Researcher: The target is a HEAT repeat-containing protein from Bacillales: MDLLLEGILSNNMNERNKAIEKIIMEKPVKLKSDLLQIALEGPTYAKLGALKSYGNIISKDEIGTILEFTKNKNWHMRLEALKCIANLMGKDSLKILKPFLEDKAYGVRSEVELIISNFKK

The starting design is a minibinder of 69 residues: PPEDRTEAQARAAILELMRRFRRRGGEAAERYVEKARQDLEDVLTEDGDPRDYLIWALEQAILNAEALD

Predicted complex (target, then binder):
């Protein structure tokens, strides 16, 4: 197993965060499928880091694989997906983001509001 | 470390962090507290082990607190 994937799957918060940082910096595209699988079916504590890592190494034309996470039961997963979409699409993400101003979770509503406001800059 | 905590210990740690930010005050602190409160509420509807969810929620609370410092 790749050492970065071992880090993502660690039950230790610091080890997961170190792996996430390395994935974002090195952009190991060979890990895309494994990261997506962990985000979908991995341990609860590893899913968000896997999604964040995955979203930072995919290209804009792979956004379709993220869209399902905007419907995830966990608001942190929904928000991470929306952040990835916003990062890859810029202002073109507004149609996708705007419905989440009415999300049931405060964390999603408040962060989406900030994302949209930053597009004015 | 959060991964060594029981369900009750993880919940208590989240509540302590919320109490600290309530004392700090301000809009950023209020947003922090509301996010943590949402996670405590969500444990009631999660399908998995509540301990695993609360430990993960505590980890998010720690990361968010570090980002505000």
């Amino acid at each position: 197993m790749d050492l970065l994937l071992e880090g993502i799957l660690s039950n230790n918060m610091n080890e997961r965060n170190k792996a996430i940082e390395k994935i974002i910096m090195e952009k190991p595209v060979k890990l895309k499928s494994d990261l997506l699988q962990i985000a979908l079916e991995g341990p609860t504590y590893a899913k968000l880091g896997a999604l964040k890592s995955y979203g930072n190494i995919i290209s804009k034309d792979e956004i379709g694989t993220i869209l399902e996470f905007t419907k995830n039961k966990n608001w942190h997963m929904r928000l991470e997906a929306l952040k990835c979409i916003a990062n890859l699409m810029g202002k073109d993400s507004l149609k996708i983001l705007k419905p989440f101003l009415e999300d049931k979770a405060y964390g999603v509503r408040s962060e989406v509001e900030l994302i949209i406001s930053n597009f004015k800059k | 470390p959060p991964e060594d905590r029981t369900e009750a210990q993880a919940r208590a740690a989240i509540l302590e962090l919320m109490r600290r930010f309530r004392r700090r005050g301000g809009e950023a602190a209020e947003r922090y507290v509301e996010k943590a409160r949402q996670d405590l509420e969500d444990v009631l509807t999660e399908d998995g082990d509540p301990r695993d969810y609360l430990i993960w929620a505590l980890e998010q609370a720690i990361l968010n607190a570090e980002a505000l410092d």

Where do they meet?

Modeller: The binder's second helix lies against target Trp75, His76, Tyr106, Gly107 and Glu111. Its third helix covers target Met13, Arg16, Tyr45, Leu48, Asn74 and His76, while its loops reach target Asn12 and Lys73. These structures and all binding effects are predictions, so experiments might show something different.

Researcher: The first trial is p.Glu34Arg, in the binder's second helix, where glutamate rests against target Tyr106. What does it do to predicted binding?

Modeller: Nothing notable, so the starting design remains the current lead. Arginine still leans on Tyr106, and coming near the positive charge of target Arg109 carries no evident net cost.

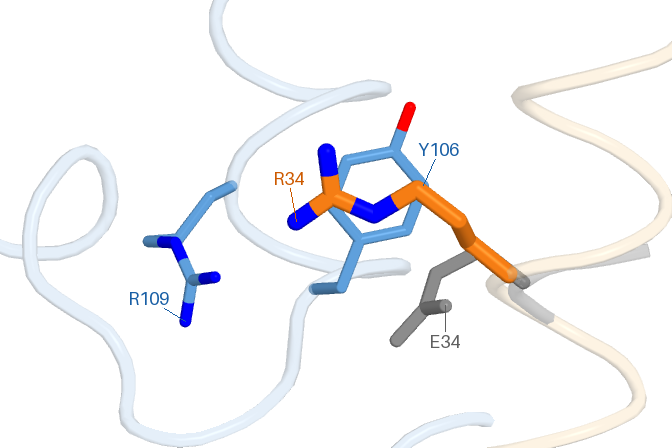
The p.Glu34Arg swap, with the old side chain gray, the new one orange, and target Tyr106 and Arg109 blue. Only one of the repeated predictions is pictured each time, with dashes for its possible hydrogen bonds; only those that persist from model to model count as bonds in the text.

Researcher: On the same helix, Gln38 only grazes target Trp75, Ala105 and Tyr106. How does p.Gln38Ile change modelled affinity?

Modeller: It probably lowers it greatly. The variant cannot be placed reliably on the target, so there are no contacts to explain the loss.

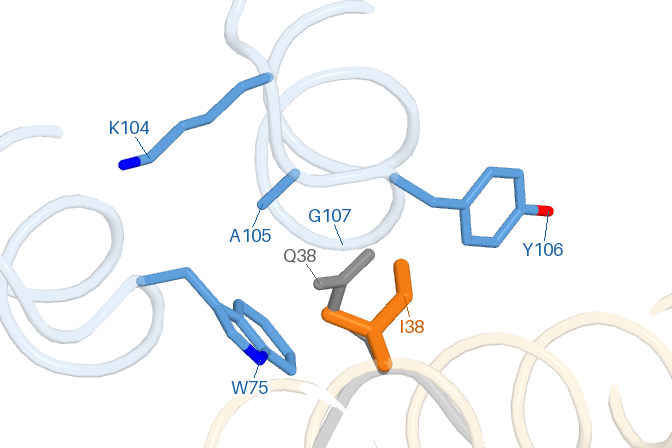
The p.Gln38Ile variant laid onto the earlier design's pose, beside target Trp75, Ala105 and Tyr106.

Researcher: Binder Lys35 lies against target Trp75, Tyr106 and Gly107 and forms a salt bridge with Glu111. Which way does affinity move with p.Lys35Phe?

Modeller: Sharply upward in the prediction, making this the current lead. Phenylalanine keeps all those neighbours without the salt bridge, while binder Arg31 now pairs with target Glu111 and hydrogen-bonds to Ser110. A ring probably suits these aromatic surroundings, with Arg31 taking over the charge pairing.

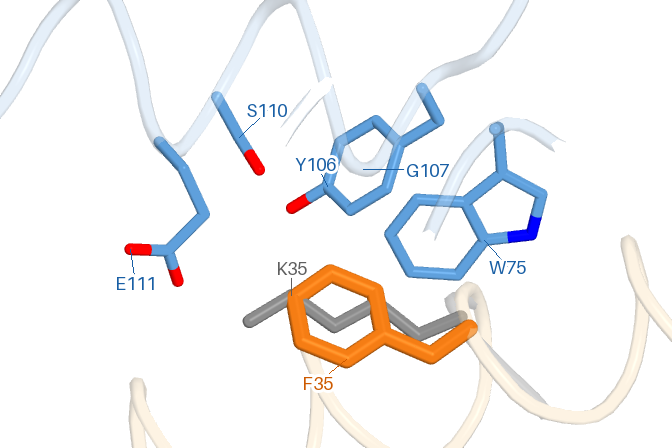
The p.Lys35Phe swap among target Trp75, Tyr106, Ser110 and Glu111.

Researcher: With Phe35 in place, binder Gln38 sits against target Trp75 and Ala105. What does p.Gln38Ile do to binding here?

Modeller: It greatly weakens predicted binding. Isoleucine contacts target Tyr106 instead. Its shorter side chain, branched near the backbone, may be unable to fill the space as glutamine does.

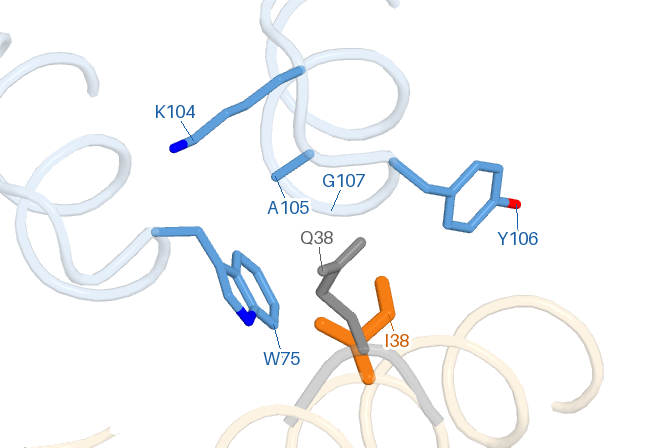
The p.Gln38Ile swap near target Trp75, Ala105 and Tyr106.

Researcher: Asp39, also in the second helix, hydrogen-bonds to target Trp75 and His76. How does p.Asp39Glu change affinity?

Modeller: A large drop is expected. Glutamate touches both residues but keeps only the bond to His76. Since the charge is unchanged, the extra methylene probably spoils the geometry needed for both bonds.

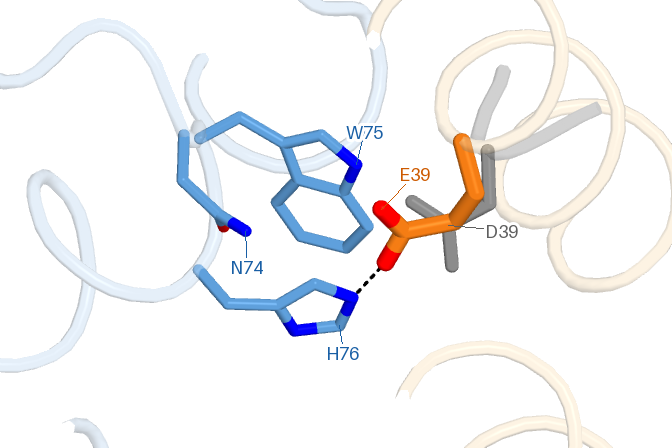
The p.Asp39Glu swap beside target Asn74, Trp75 and His76.

Researcher: In the binder's third helix, Trp56 contacts target Tyr45, Leu48, Asn74 and His76. Which direction does affinity take with p.Trp56Phe?

Modeller: Upward, as modelled, so Phe56 joins Phe35 in the current lead. The smaller ring rests on just Leu48 and His76. It may fit more comfortably than the bulky indole, despite touching less of the target.

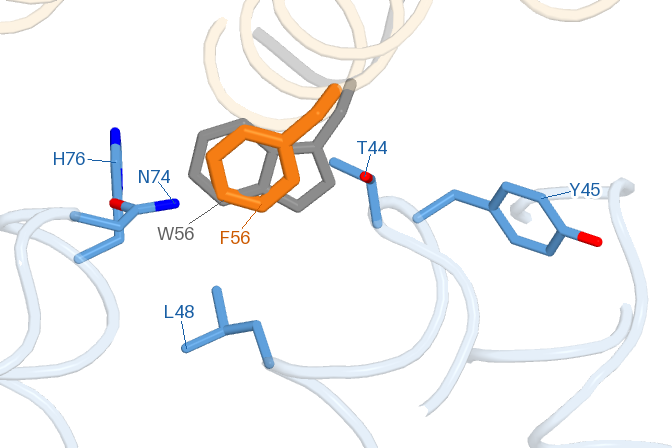
The p.Trp56Phe swap among target Tyr45, Leu48, Asn74 and His76.

Researcher: Further along that helix, Glu59 touches target Met13 and forms a salt bridge with Arg16. What does p.Glu59Gln do to binding?

Modeller: Predicted binding holds steady, and Glu59 stays. Glutamine keeps the Met13 contact and hydrogen-bonds to Arg16, suggesting that a neutral polar partner can stand in for a charged one.

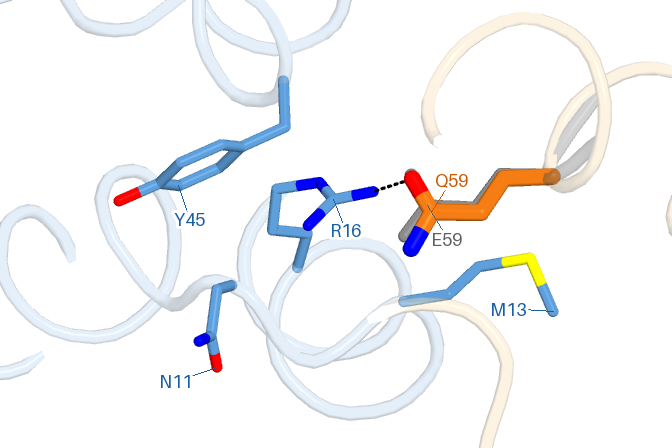
The p.Glu59Gln swap beside target Met13 and Arg16.

Researcher: How does p.Gln38Trp change affinity, replacing the glutamine that lies against target Trp75 and Ala105?

Modeller: It is predicted to lower it steeply. Tryptophan retains both contacts and adds target Lys104, so the contacts alone don't explain the result. Like isoleucine, it may lack something that glutamine's slender shape or amide supplies.

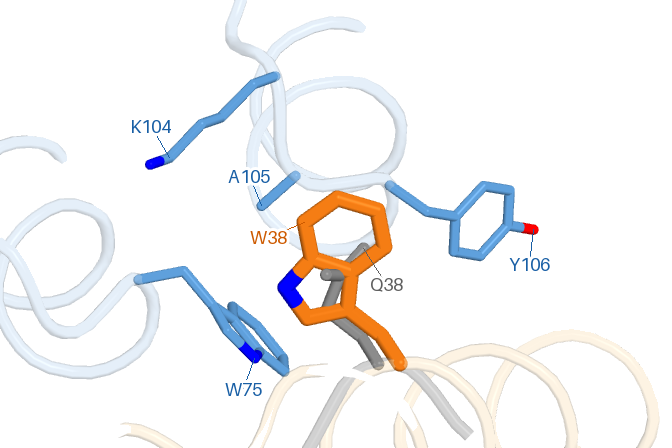
The p.Gln38Trp swap near target Trp75, Lys104 and Ala105.

Researcher: Binder Phe56 rests on target Leu48 and His76. Which way does affinity go with p.Phe56Tyr?

Modeller: Downward, in the prediction. Tyrosine keeps both contacts and reaches target Tyr45, as tryptophan does, while binder Glu3 settles against target Asn12. The hydroxyl may add bulk or polarity that this spot accommodates poorly.

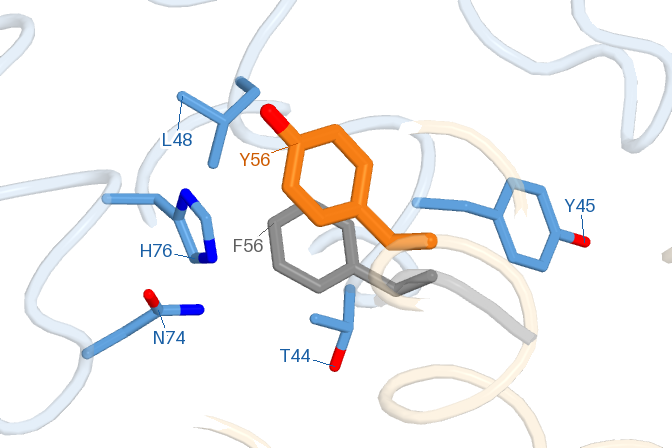
The p.Phe56Tyr swap among target Tyr45, Leu48 and His76.

Researcher: What does p.Glu59Tyr do to binding, given the glutamate's contacts with target Met13 and Arg16?

Modeller: It severely weakens modelled binding. No dependable bound arrangement emerges, so losing the pairing with Arg16 is only a possible cause.

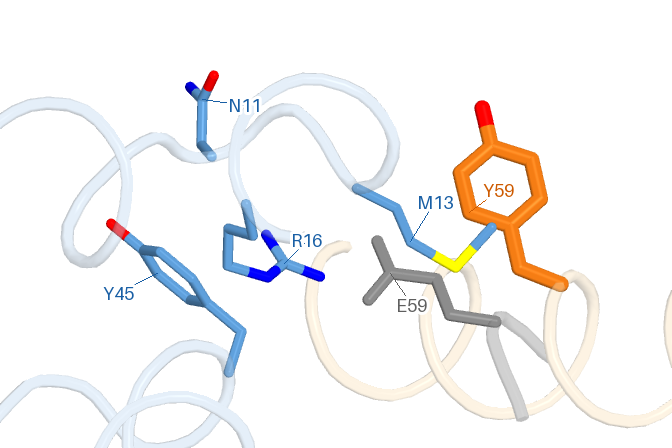
The p.Glu59Tyr swap with target Met13 and Arg16.

Researcher: Back in the second helix, Glu34 leans on target Tyr106. How does p.Glu34Trp change predicted affinity?

Modeller: It probably leaves it unchanged, and Glu34 is retained. Tryptophan also lies against Tyr106, but its larger surface finds no additional partner.

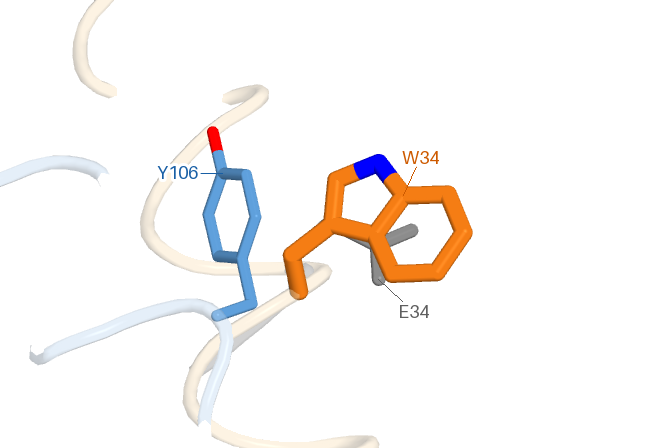
The p.Glu34Trp swap beside target Tyr106.

Researcher: Asp42, on that same helix, just brushes target Trp75. Which direction does affinity move with p.Asp42Met?

Modeller: Downward, as computed. Methionine and binder Asp39 both press against Trp75, and binder Arg31 gains contact with target Ser110 and Leu114. However, the backbone hydrogen bond between binder Thr45 and target Lys73 disappears. That could contribute, though the contacts don't settle the cause.

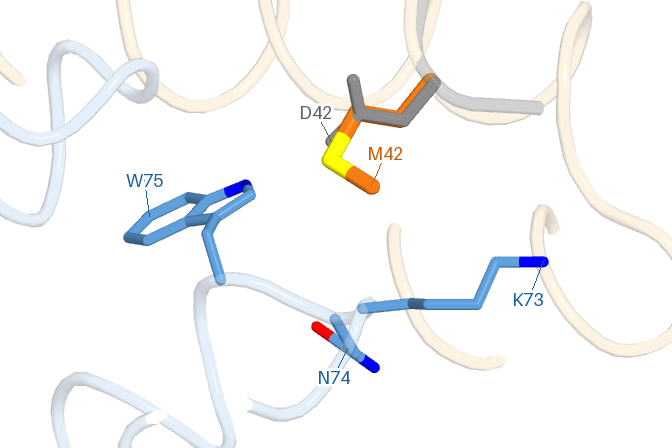
The p.Asp42Met swap near target Lys73, Asn74 and Trp75.

Researcher: What does p.Phe56Leu do to binding, removing the ring that meets target Leu48 and His76?

Modeller: Nothing notable is predicted, so Phe56 stays. Leucine keeps Leu48 but loses His76, while binder Glu3, Asp39 and Gln60 gain packing against target Asn12, Trp75 and Leu48, respectively. A medium-sized hydrophobic side chain seems sufficient, even without a ring.

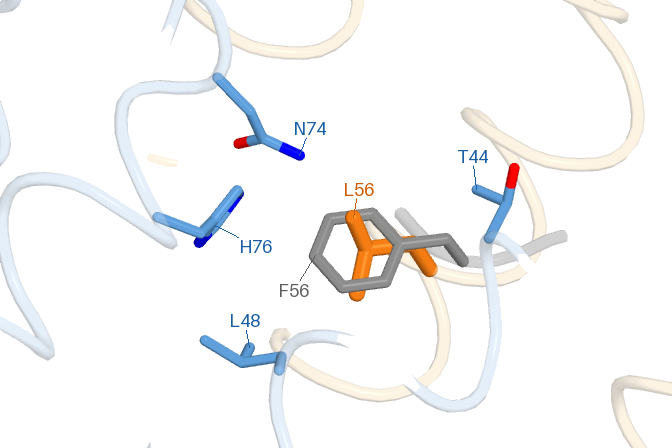
The p.Phe56Leu swap beside target Leu48 and His76.

Researcher: Glu46, in the loop between the binder's second and third helices, makes only glancing contact with target Lys73. How does p.Glu46Phe change affinity?

Modeller: It is expected to raise it, and the current lead now carries Phe35, Phe46 and Phe56. The new ring lies on target Thr44, and binder Phe56 gains contact with target Asn74. This packing apparently outweighs losing the backbone hydrogen bond between binder Thr45 and target Lys73.

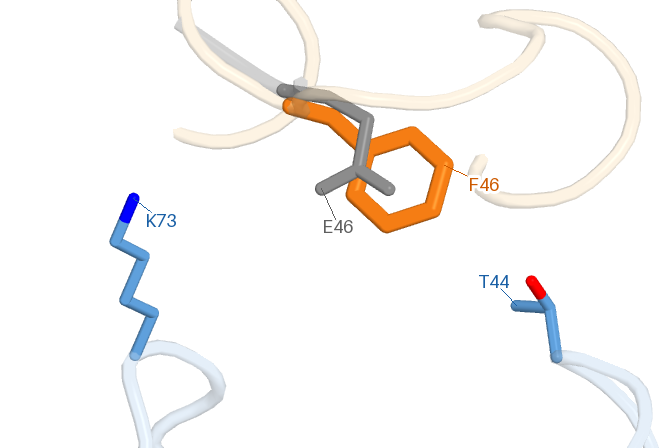
The p.Glu46Phe swap with target Thr44 and Lys73.

Researcher: Binder Phe56 now touches target Leu48, Asn74 and His76. Which way does affinity move with p.Phe56Thr?

Modeller: Predicted affinity goes down. Threonine merely skims target Thr44 and Tyr45, although binder Gln60 gains contact with Leu48. It is probably too small and polar to replace the ring.

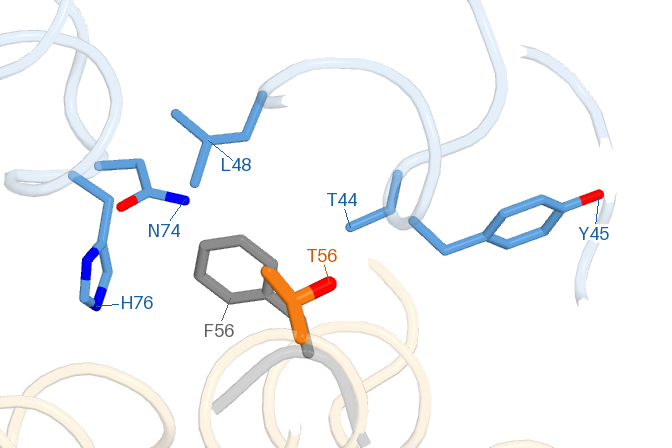
The p.Phe56Thr swap among target Thr44, Tyr45, Leu48 and His76.

Researcher: Starting from those same Phe56 contacts, what does restoring tryptophan with p.Phe56Trp do to binding?

Modeller: It greatly weakens computed binding. Tryptophan keeps them and adds target Tyr45, but binder Ile62 loses its contact with target Met13. The larger ring may nudge the third helix out of position.

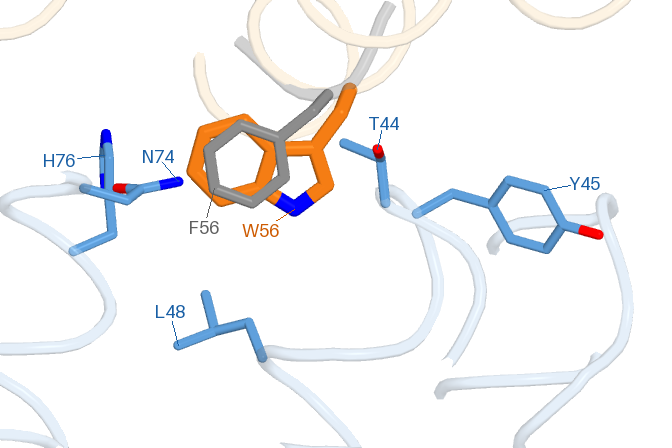
The p.Phe56Trp swap among target Tyr45, Leu48, Asn74 and His76.

Researcher: Binder Glu59 still touches target Met13 and pairs with Arg16. How does p.Glu59Phe change modelled affinity?

Modeller: It probably lowers it. Phenylalanine keeps Met13 but loses the salt bridge, and binder Asp52 and Leu63 lose contact with target Thr44 and Met13, respectively. Taken with glutamine and tyrosine, this suggests that Arg16 prefers a flexible polar partner to a ring.

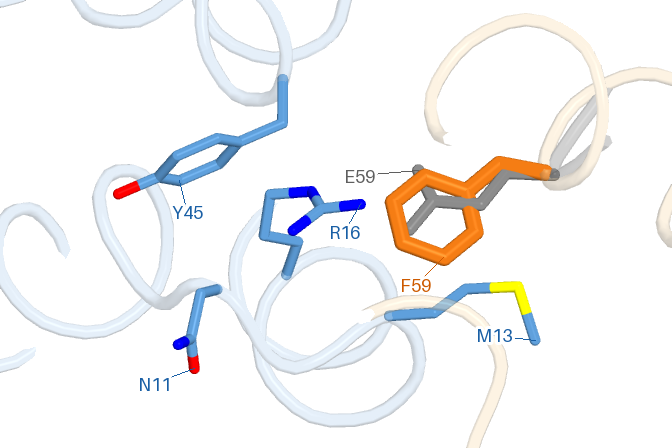
The p.Glu59Phe swap beside target Met13 and Arg16.

Researcher: Which direction does affinity take with p.Glu34Asp, shortening the side chain that rests on target Tyr106?

Modeller: It stays put in the prediction, as does the current lead. Aspartate touches Tyr106 like every other residue tried here, so that contact seems insensitive to size and charge.

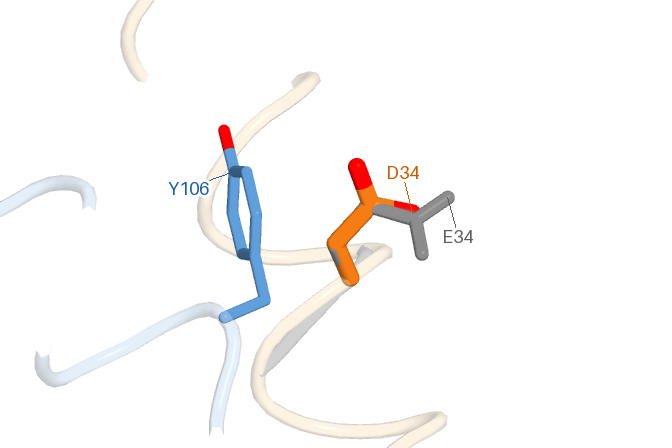
The p.Glu34Asp swap beside target Tyr106.

Researcher: Which design comes out best overall?

Modeller: The one carrying p.Lys35Phe, p.Glu46Phe and p.Trp56Phe. It is predicted to bind far better than the start, with a confidently modelled interface.

Its sequence is: PPEDRTEAQARAAILELMRRFRRRGGEAAERYVEFARQDLEDVLTFDGDPRDYLIFALEQAILNAEALD

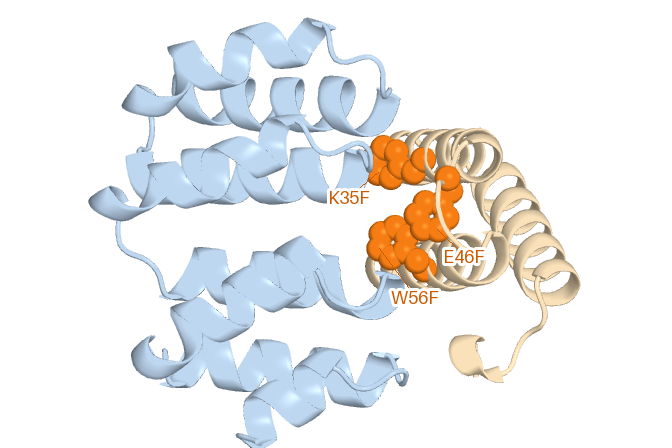
The final complex, with the target pale blue, the binder pale orange, and side chains that differ from the start as orange spheres.

Researcher: What does this target want from a binder?

Modeller: On the binder's second helix, the predictions favor phenylalanine at 35 against target Trp75 and Tyr106, with binder Arg31 pairing with target Glu111. They also favor keeping binder Gln38 and Asp39, the latter hydrogen-bonding to both target Trp75 and His76. Binder position 34 tolerates every swap tried.

In the loop, they favor phenylalanine at 46, against target Thr44. On the third helix, position 56 suits phenylalanine or leucine beside target Leu48, and 59 suits glutamate or glutamine facing target Arg16.

They argue against isoleucine or tryptophan at binder position 38, glutamate at 39, methionine at 42, tryptophan, tyrosine or threonine at 56, and phenylalanine or tyrosine at 59. Shape and polarity appear to matter more than simply touching more of the target.